# Editing a minibinder against a DUF1579 protein

The target is a DUF1579 domain-containing protein from Xanthomonadales, or possibly one domain of it.

Target sequence: MRSFSRLAPVALCAFALFVGHATAGPRQAAANGLDAAAKAKLVGRHRLTLQWIGWSDLSAAGALTVEDRGGELRVSGEQIGRGDSEGDFVRVSGKIVSAANDGFVFEGKIVTRVSHIAGGAECERDGRFTFKTKGGRKYWRLQEMDNPCDSATDYVDIYFRGI

Starting binder, 84 residues: QLNYEILKQNKDEAEFKFAGKTYKIDFKKQKYEFSVDDDDELEKLMKVLSDIYFKNKKLVKSEEEIKKLVKLFNEIFKLLDKLQ

The predicted pose of the binder on its target:
Amino acid sequence: MRSFSRLAPVALCAFALFVGHATAGPRQAAANGLDAAAKAKLVGRHRLTLQWIGWSDLSAAGALTVEDRGGELRVSGEQIGRGDSEGDFVRVSGKIVSAANDGFVFEGKIVTRVSHIAGGAECERDGRFTFKTKGGRKYWRLQEMDNPCDSATDYVDIYFRGI
Amino acid sequence: QLNYEILKQNKDEAEFKFAGKTYKIDFKKQKYEFSVDDDDELEKLMKVLSDIYFKNKKLVKSEEEIKKLVKLFNEIFKLLDKLQ
Repeated sequence: MRSFSRLAPVALCAFALFVGHATAGPRQAAANGLDAAAKAKLVGRHRLTLQWIGWSDLSAAGALTVEDRGGELRVSGEQIGRGDSEGDFVRVSGKIVSAANDGFVFEGKIVTRVSHIAGGAECERDGRFTFKTKGGRKYWRLQEMDNPCDSATDYVDIYFRGI
Repeated sequence: QLNYEILKQNKDEAEFKFAGKTYKIDFKKQKYEFSVDDDDELEKLMKVLSDIYFKNKKLVKSEEEIKKLVKLFNEIFKLLDKLQ
């Protein structure tokens, strides 16, 4: 039997709702949302984690880089497991094809290997994937969480720059 | 970095204190009960649970035990992600 409860007080909200209404400035937003503001959030170095490899200690996080190559946002990153996760990894390679205030759409490959998932086989995702943040999170999380190779739920998290 | 205290931990159960609350997980019976006050606490609890997962992974030895552990934490993480 499994149970979860959420106790009162539901409280509330010193969570500052940042409802930023993006005002259309002198430029219209690009059709894919990859304007200067989006690129300022996305281009650069980010931490990358898969929770099955290690998640609580960001010193063990991997790294992911987003580069603006002639208007194309190219993505490359990995986390390599250590210690109890030796041999495990997540790798991300592709491009960001669109963005919105709460996330972006990635097109490319996400490869995971975890010794106790899919018998330790590499599991490849290749296609379009959504990364979203919510609430007070400081990362975008892969929304297609179900591992395609085994019954596991994968948190592939890309942290905001400076985190 | 996370502030929590292990009160009891073996292959059958974990009990820990975090943010003034005691949490228990029964790995043998696959039971758990969590309560959180807000989203910041919930985010930190997910990180604490990741630590608990890895500590228990060291304690179990059979493939069957590892699969049960993964199944339980799958459910926990998925539930907590939805609640946030």

The site includes target Q51, W52, I53 and W55, loops bearing D84, D88, H116, R137 and T153, and strands bearing Y139, R141, D157 and Y159. The binder meets it mainly through two helices. All structures and binding outcomes here are computed predictions, with no assay behind them.

Each variant edits the working design, the best so far, which is initially the starting binder. Edited positions always belong to the binder.

## 1. Positions 51, 53 and 75

Problem: Would D to G at position 51, Y to S at position 53 and E to Y at position 75 hurt binding?

Solution: Yes, they are predicted to hurt badly, and no reliable complex emerges. Before editing, first-helix D51 hydrogen-bonds to target S56, while binder Y53 rests against target W52 and hydrogen-bonds to H116. Binder E75 has no stable partner. Losing an aromatic ring and loosening the helix with glycine could both contribute.

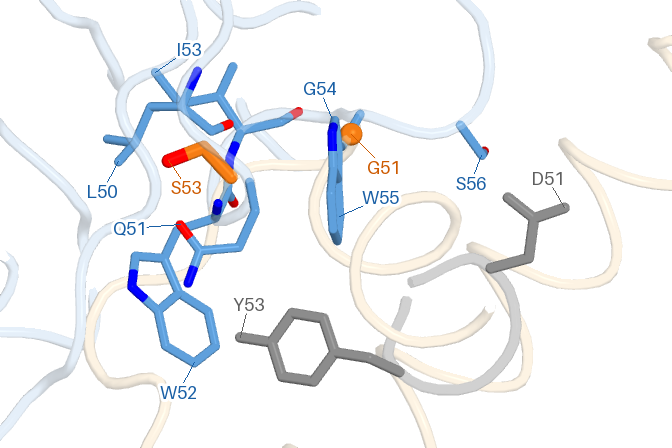
Superimposed edits at positions 51 and 53 near target W52, W55 and S56, with old side chains gray, new ones orange and target residues blue. The close-ups each come from a single predicted structure, whose polar contacts are dashed; the text goes by what most predictions agree on, which may be fewer bonds.

## 2. Positions 37, 39 and 81

Problem: Is binding gained or reduced with D to Y at position 37, D to E at position 39 and D to P at position 81?

Solution: Predicted binding is greatly reduced, and the binder's placement becomes uncertain. Binder D37 and D39 have no lasting target contacts, but second-helix D81 forms salt bridges with target R137 and R141. Proline may distort that helix, although this variant cannot single it out.

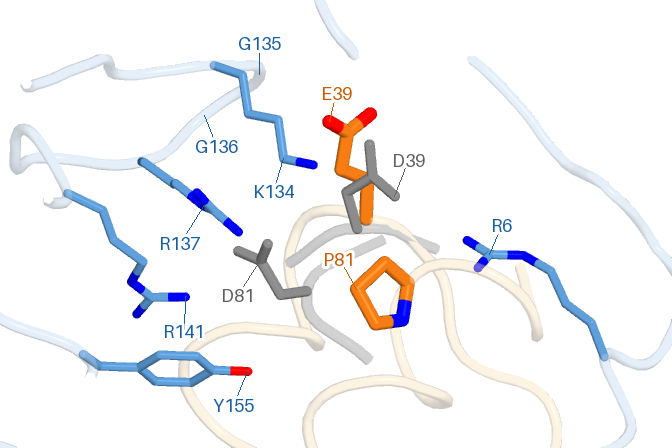
Superimposed D to E at position 39 and D to P at position 81, with target R137, R141 and Y155.

## 3. Position 46

Problem: Does M to R at position 46 give the target a stronger partner?

Solution: No, a much weaker one is predicted, without a dependable binding arrangement. First-helix M46 lies against target W55. Arginine brings a charge that these surroundings may not accommodate, but there are no new contacts to confirm that.

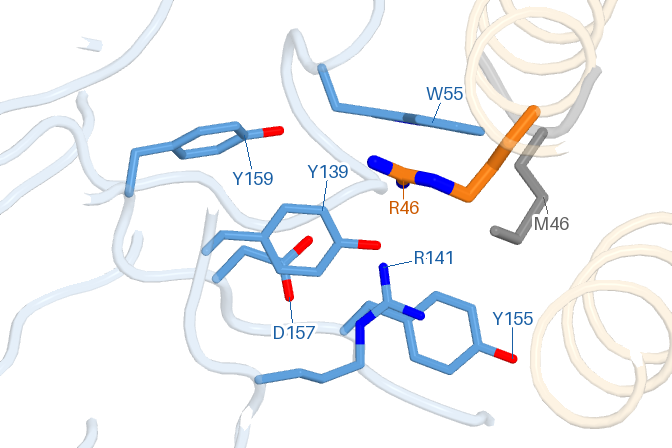
M to R at position 46, with target W55, R141, D157 and Y159.

## 4. Position 81

Problem: Would Y in place of D at position 81 hurt binding?

Solution: Yes, severely, in the prediction, which finds no trustworthy fit. Besides its salt bridges, binder D81 nestles against target M145 and Y155. A bulky, rigid ring may be hard to fit there.

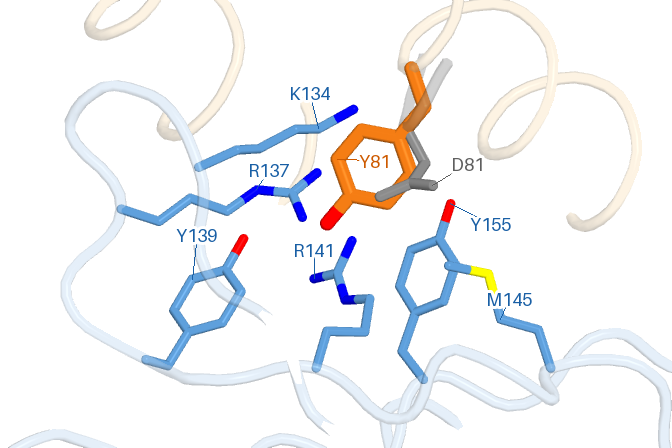
Superimposed D to Y at position 81, with target R137, R141, M145 and Y155.

## 5. Position 53

Problem: Is binding gained or reduced with Y to W at position 53?

Solution: Predicted binding is gained, and this variant becomes the working design. The binder's tyrosine touches target W52 and hydrogen-bonds to H116; tryptophan gives up that bond and lies against both rings. Its broader face probably suits this aromatic patch. Binder E43 also gains a salt bridge with target R137, though some neighboring contacts are lost.

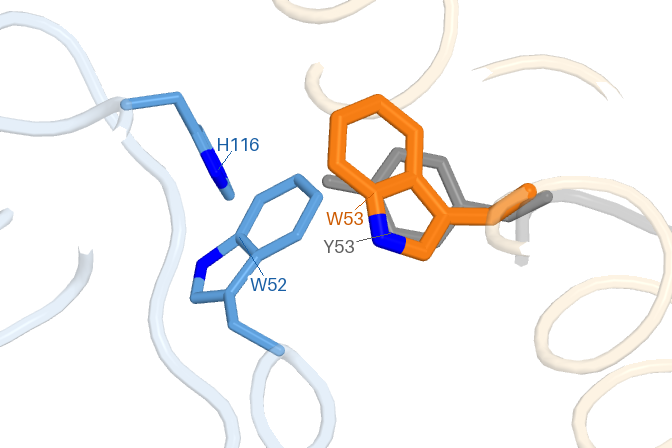
Y to W at position 53, with target W52 and H116.

## 6. Positions 43, 54, 78 and 81

Problem: Do E to I at position 43, F to L at position 54, K to H at position 78 and D to M at position 81 make a stronger partner?

Solution: No, a far weaker one is expected, with no convincing complex. In the working design, binder E43, K78 and D81 pair with target R137, D146 and R141 respectively, and binder F54 covers target I53. Removing so many charge pairs together may be too costly, but no edit can be blamed individually.

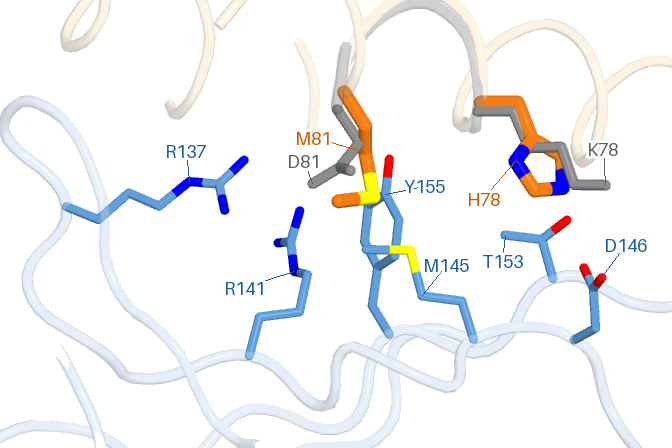
Superimposed K to H at position 78 and D to M at position 81, with target R137, R141 and D146.

## 7. Positions 46, 66 and 74

Problem: Would M to R at position 46, I to A at position 66 and N to D at position 74 hurt binding?

Solution: No, they should actually help, according to the prediction, and all are carried forward. The binder shifts. Its R46 keeps methionine's contact with target W55 and adds a salt bridge to D157 and a hydrogen bond to Y159, despite the nearby positive R141.

On the second helix, A66 sits against target H116, which isoleucine only grazes. Binder D74 retains asparagine's hydrogen bond to the target T153 backbone and adds one to its side chain. Arginine alone fares badly in variant 3, so its value apparently depends on the accompanying edits or the inherited W53.

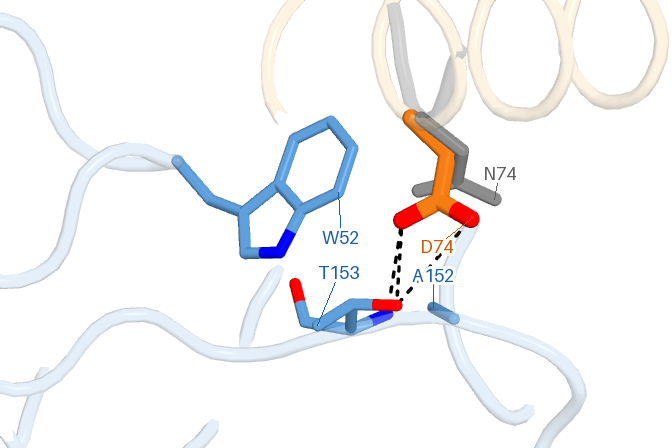
Superimposed N to D at position 74, with target W52, A152 and T153.

## 8. Position 57

Problem: Is binding gained or reduced with K to E at position 57?

Solution: It is sharply reduced in the model, which cannot place the binder with confidence. First-helix K57 forms a salt bridge with target D88 and hydrogen-bonds to S115. Reversing its charge probably turns attraction into repulsion.

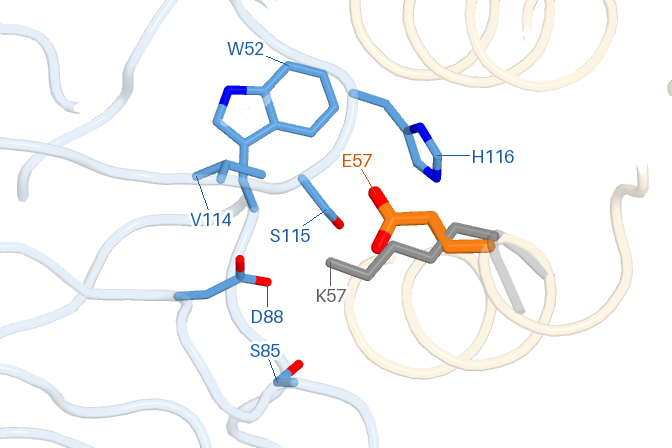
Superimposed K to E at position 57, with target D88, S115 and H116.

## 9. Position 34

Problem: Does F to P at position 34 give the target a stronger partner?

Solution: No, a far weaker one is predicted. Binder F34, in a strand, touches target F4 and shares a backbone hydrogen bond with it. Proline keeps neither contact, and the binder shifts. Lacking a backbone NH, proline may also disrupt the binder's own sheet.

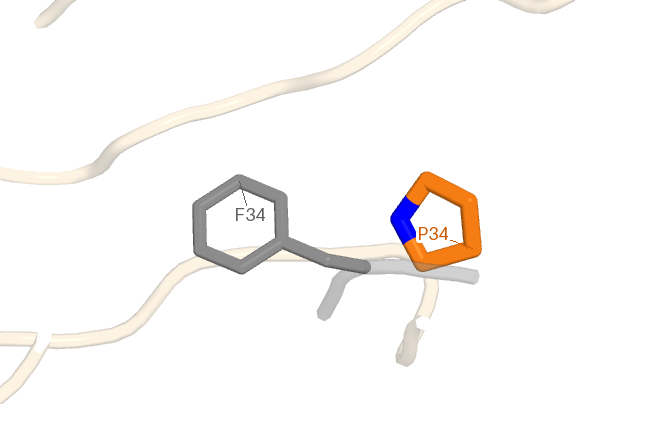
Superimposed F to P at position 34, with no target residue near enough to draw.

## 10. Position 81

Problem: Would D to M at position 81 hurt binding?

Solution: No, likely no real effect is the prediction, so the working design keeps D81. Methionine loses the salt bridges to target R137 and R141, but stays against Y155 and reaches W55. Flexible nonpolar contact seems to compensate, suggesting that charge is not essential here.

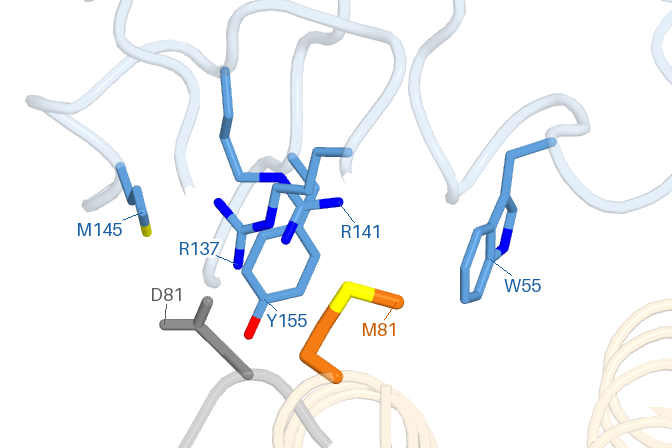
D to M at position 81, with target W55, R137, R141 and Y155.

## 11. Position 47

Problem: Is binding gained or reduced with K to M at position 47?

Solution: A gain is predicted, and the edit is kept. First-helix K47 lies against target W55 but close to the target's positive R47. Methionine preserves the ring contact and plausibly relieves that repulsion. As the binder shifts, its E43 trades target Y139 for Y159, and its D39 reaches target G136.

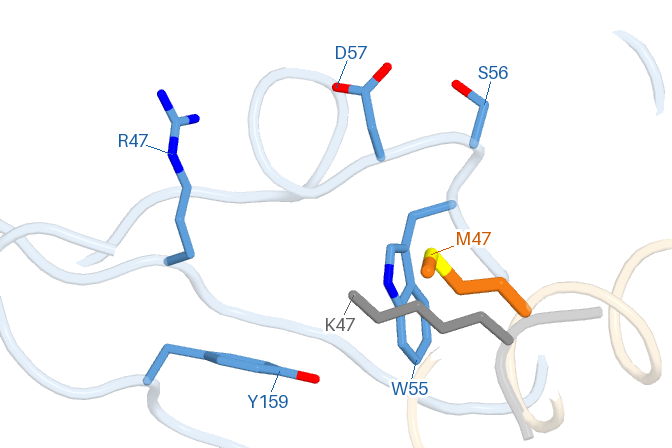
K to M at position 47, with target R47 and W55.

## 12. Positions 30, 46, 66 and 68

Problem: Do Q to A at position 30, R to M at position 46, A to I at position 66 and K to E at position 68 make a stronger partner?

Solution: No, the computed partner is much weaker. Binder R46 by now links target Q51, W55, D157 and Y159, whereas methionine only brushes R141. Binder I66 has less contact with target H116 than alanine, and positions 30 and 68 remain off the interface. The lost arginine network is the likeliest cause.

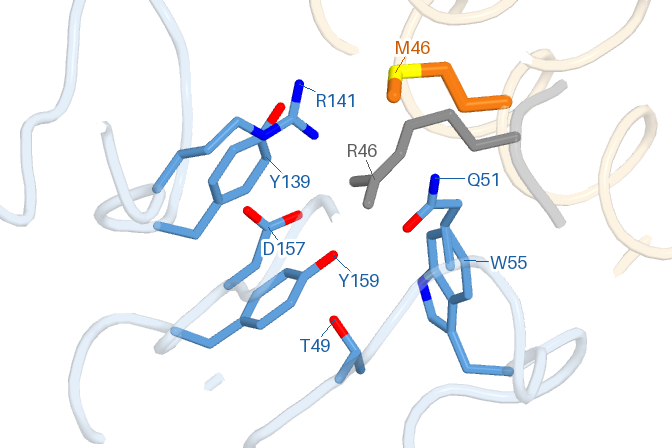
R to M at position 46, with target Q51, W55, R141, D157 and Y159.

## 13. Positions 46, 57 and 77

Problem: Would R to Y at position 46, K to H at position 57 and F to Y at position 77 hurt binding?

Solution: Yes, a large loss is predicted. Binder Y46 only skims target R141 and Y155, and binder H57 loosens lysine's contact with target H116. Second-helix Y77 keeps phenylalanine's contacts with target Q51, W52 and Y155, so the other edits are more suspect.

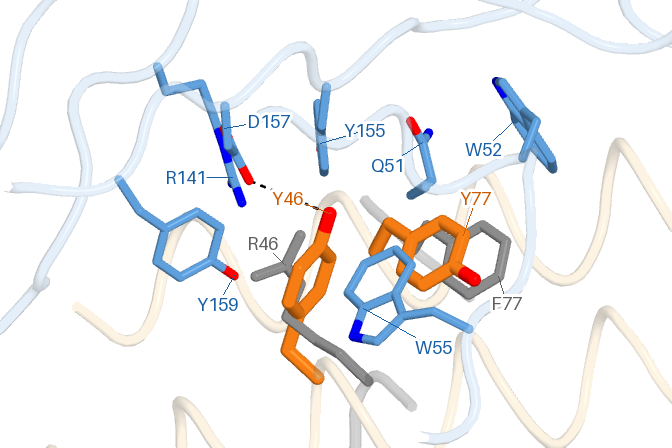
R to Y at position 46 and F to Y at position 77, with target W52, Y155 and D157.

## 14. Positions 46, 47 and 77

Problem: Is binding gained or reduced with R to I at position 46, M to T at position 47 and F to Y at position 77?

Solution: Modelled binding is heavily reduced. Binder I46 loses arginine's polar network, T47 loses methionine's contact with target W55, and Y77 again holds its place. Both branched replacements may be too short. Variants 12 to 14 all remove R46, which points to its importance without isolating it.

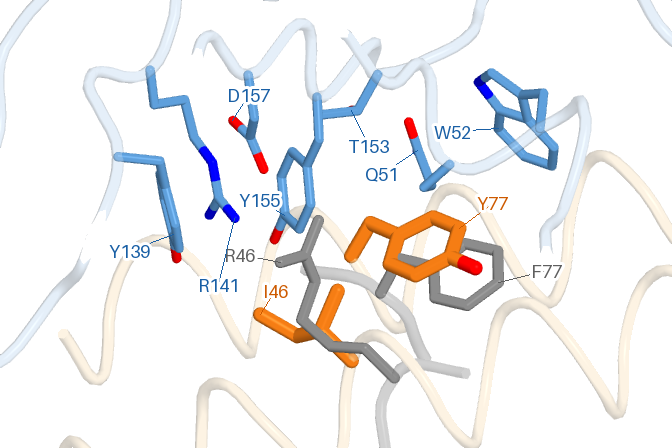
R to I at position 46 and F to Y at position 77, with target Q51, Y155 and D157.

## 15. Positions 35, 54, 56 and 83

Problem: Do S to T at position 35, F to L at position 54, N to S at position 56 and L to M at position 83 make a stronger partner?

Solution: Yes, a stronger one is predicted, and it becomes the working design. Binder L54 keeps phenylalanine's contacts with target D84 and S85 but loses I53. Binder M83 gains a backbone hydrogen bond to target R2, while positions 35 and 56 stay unengaged. Binder S50 gains hydrogen bonds to target Q51. The helices may seat better, but the credit cannot be divided.

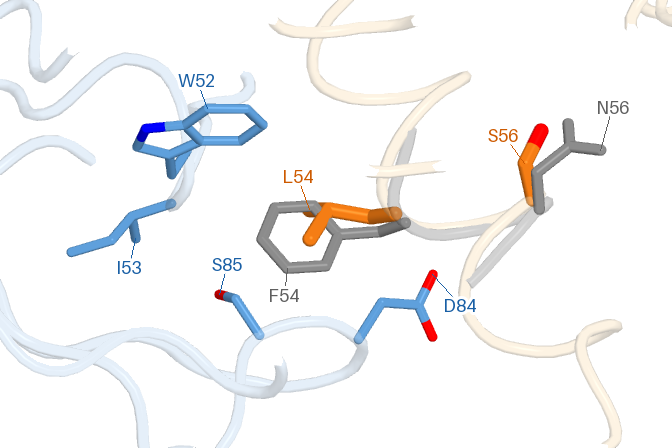
Superimposed F to L at position 54 and N to S at position 56, with target I53, D84 and S85.

## 16. Positions 36, 73, 82 and 83

Problem: Would V to A at position 36, F to Y at position 73, K to H at position 82 and M to Y at position 83 hurt binding?

Solution: No, little change is predicted, and the working design stands. Binder Y73 touches target W52 less than phenylalanine does, while binder Y83 swaps the bond to target R2 for contact with F4. Positions 36 and 82 have no steady partners either way. Small gains and losses may cancel.

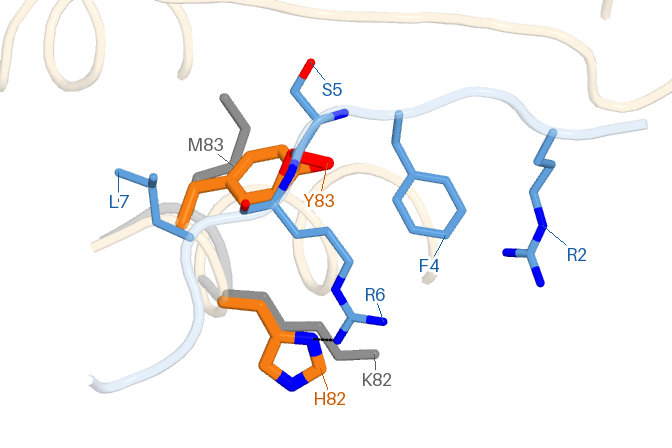
K to H at position 82 and M to Y at position 83, with target R2 and F4.

## What this target wants

Variant 15 is the best overall, with a confidently modelled interface and far better predicted binding than the starting binder.

Final sequence: QLNYEILKQNKDEAEFKFAGKTYKIDFKKQKYEFTVDDDDELEKLRMVLSDIWLKSKKLVKSEEEAKKLVKLFDEIFKLLDKMQ

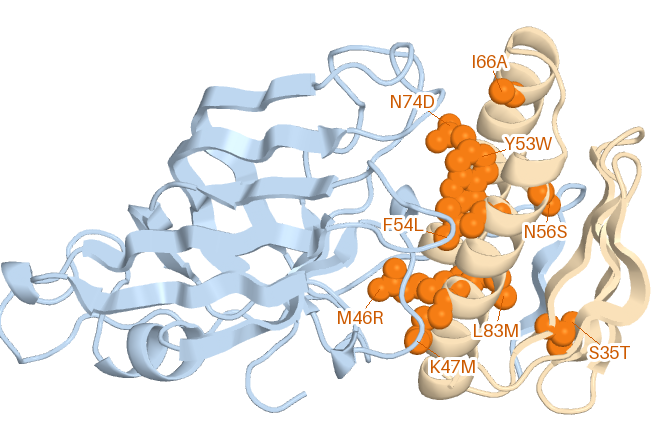
The final complex, with the target pale blue, the binder pale orange and side chains that differ from the start as orange spheres.

The predictions favor aromatic contact around target W52, supplied by binder W53, F73 and F77, and a long, uncharged side chain at binder position 47 against target W55. They favor a positive side chain at binder position 57, facing target D88. Binder R46 links target Q51, D157 and Y159, but is favored only in context: here, with W53, a small A66 beside target H116 and D74 bonding to target T153. Binder position 81 accepts aspartate or flexible methionine.

The predictions argue against proline at binder position 34, glutamate at 57 and tyrosine at 81. With less certainty, since those edits come in groups, they also discourage proline at 81, shrinking the ring at 53 and replacing R46 once its network has formed.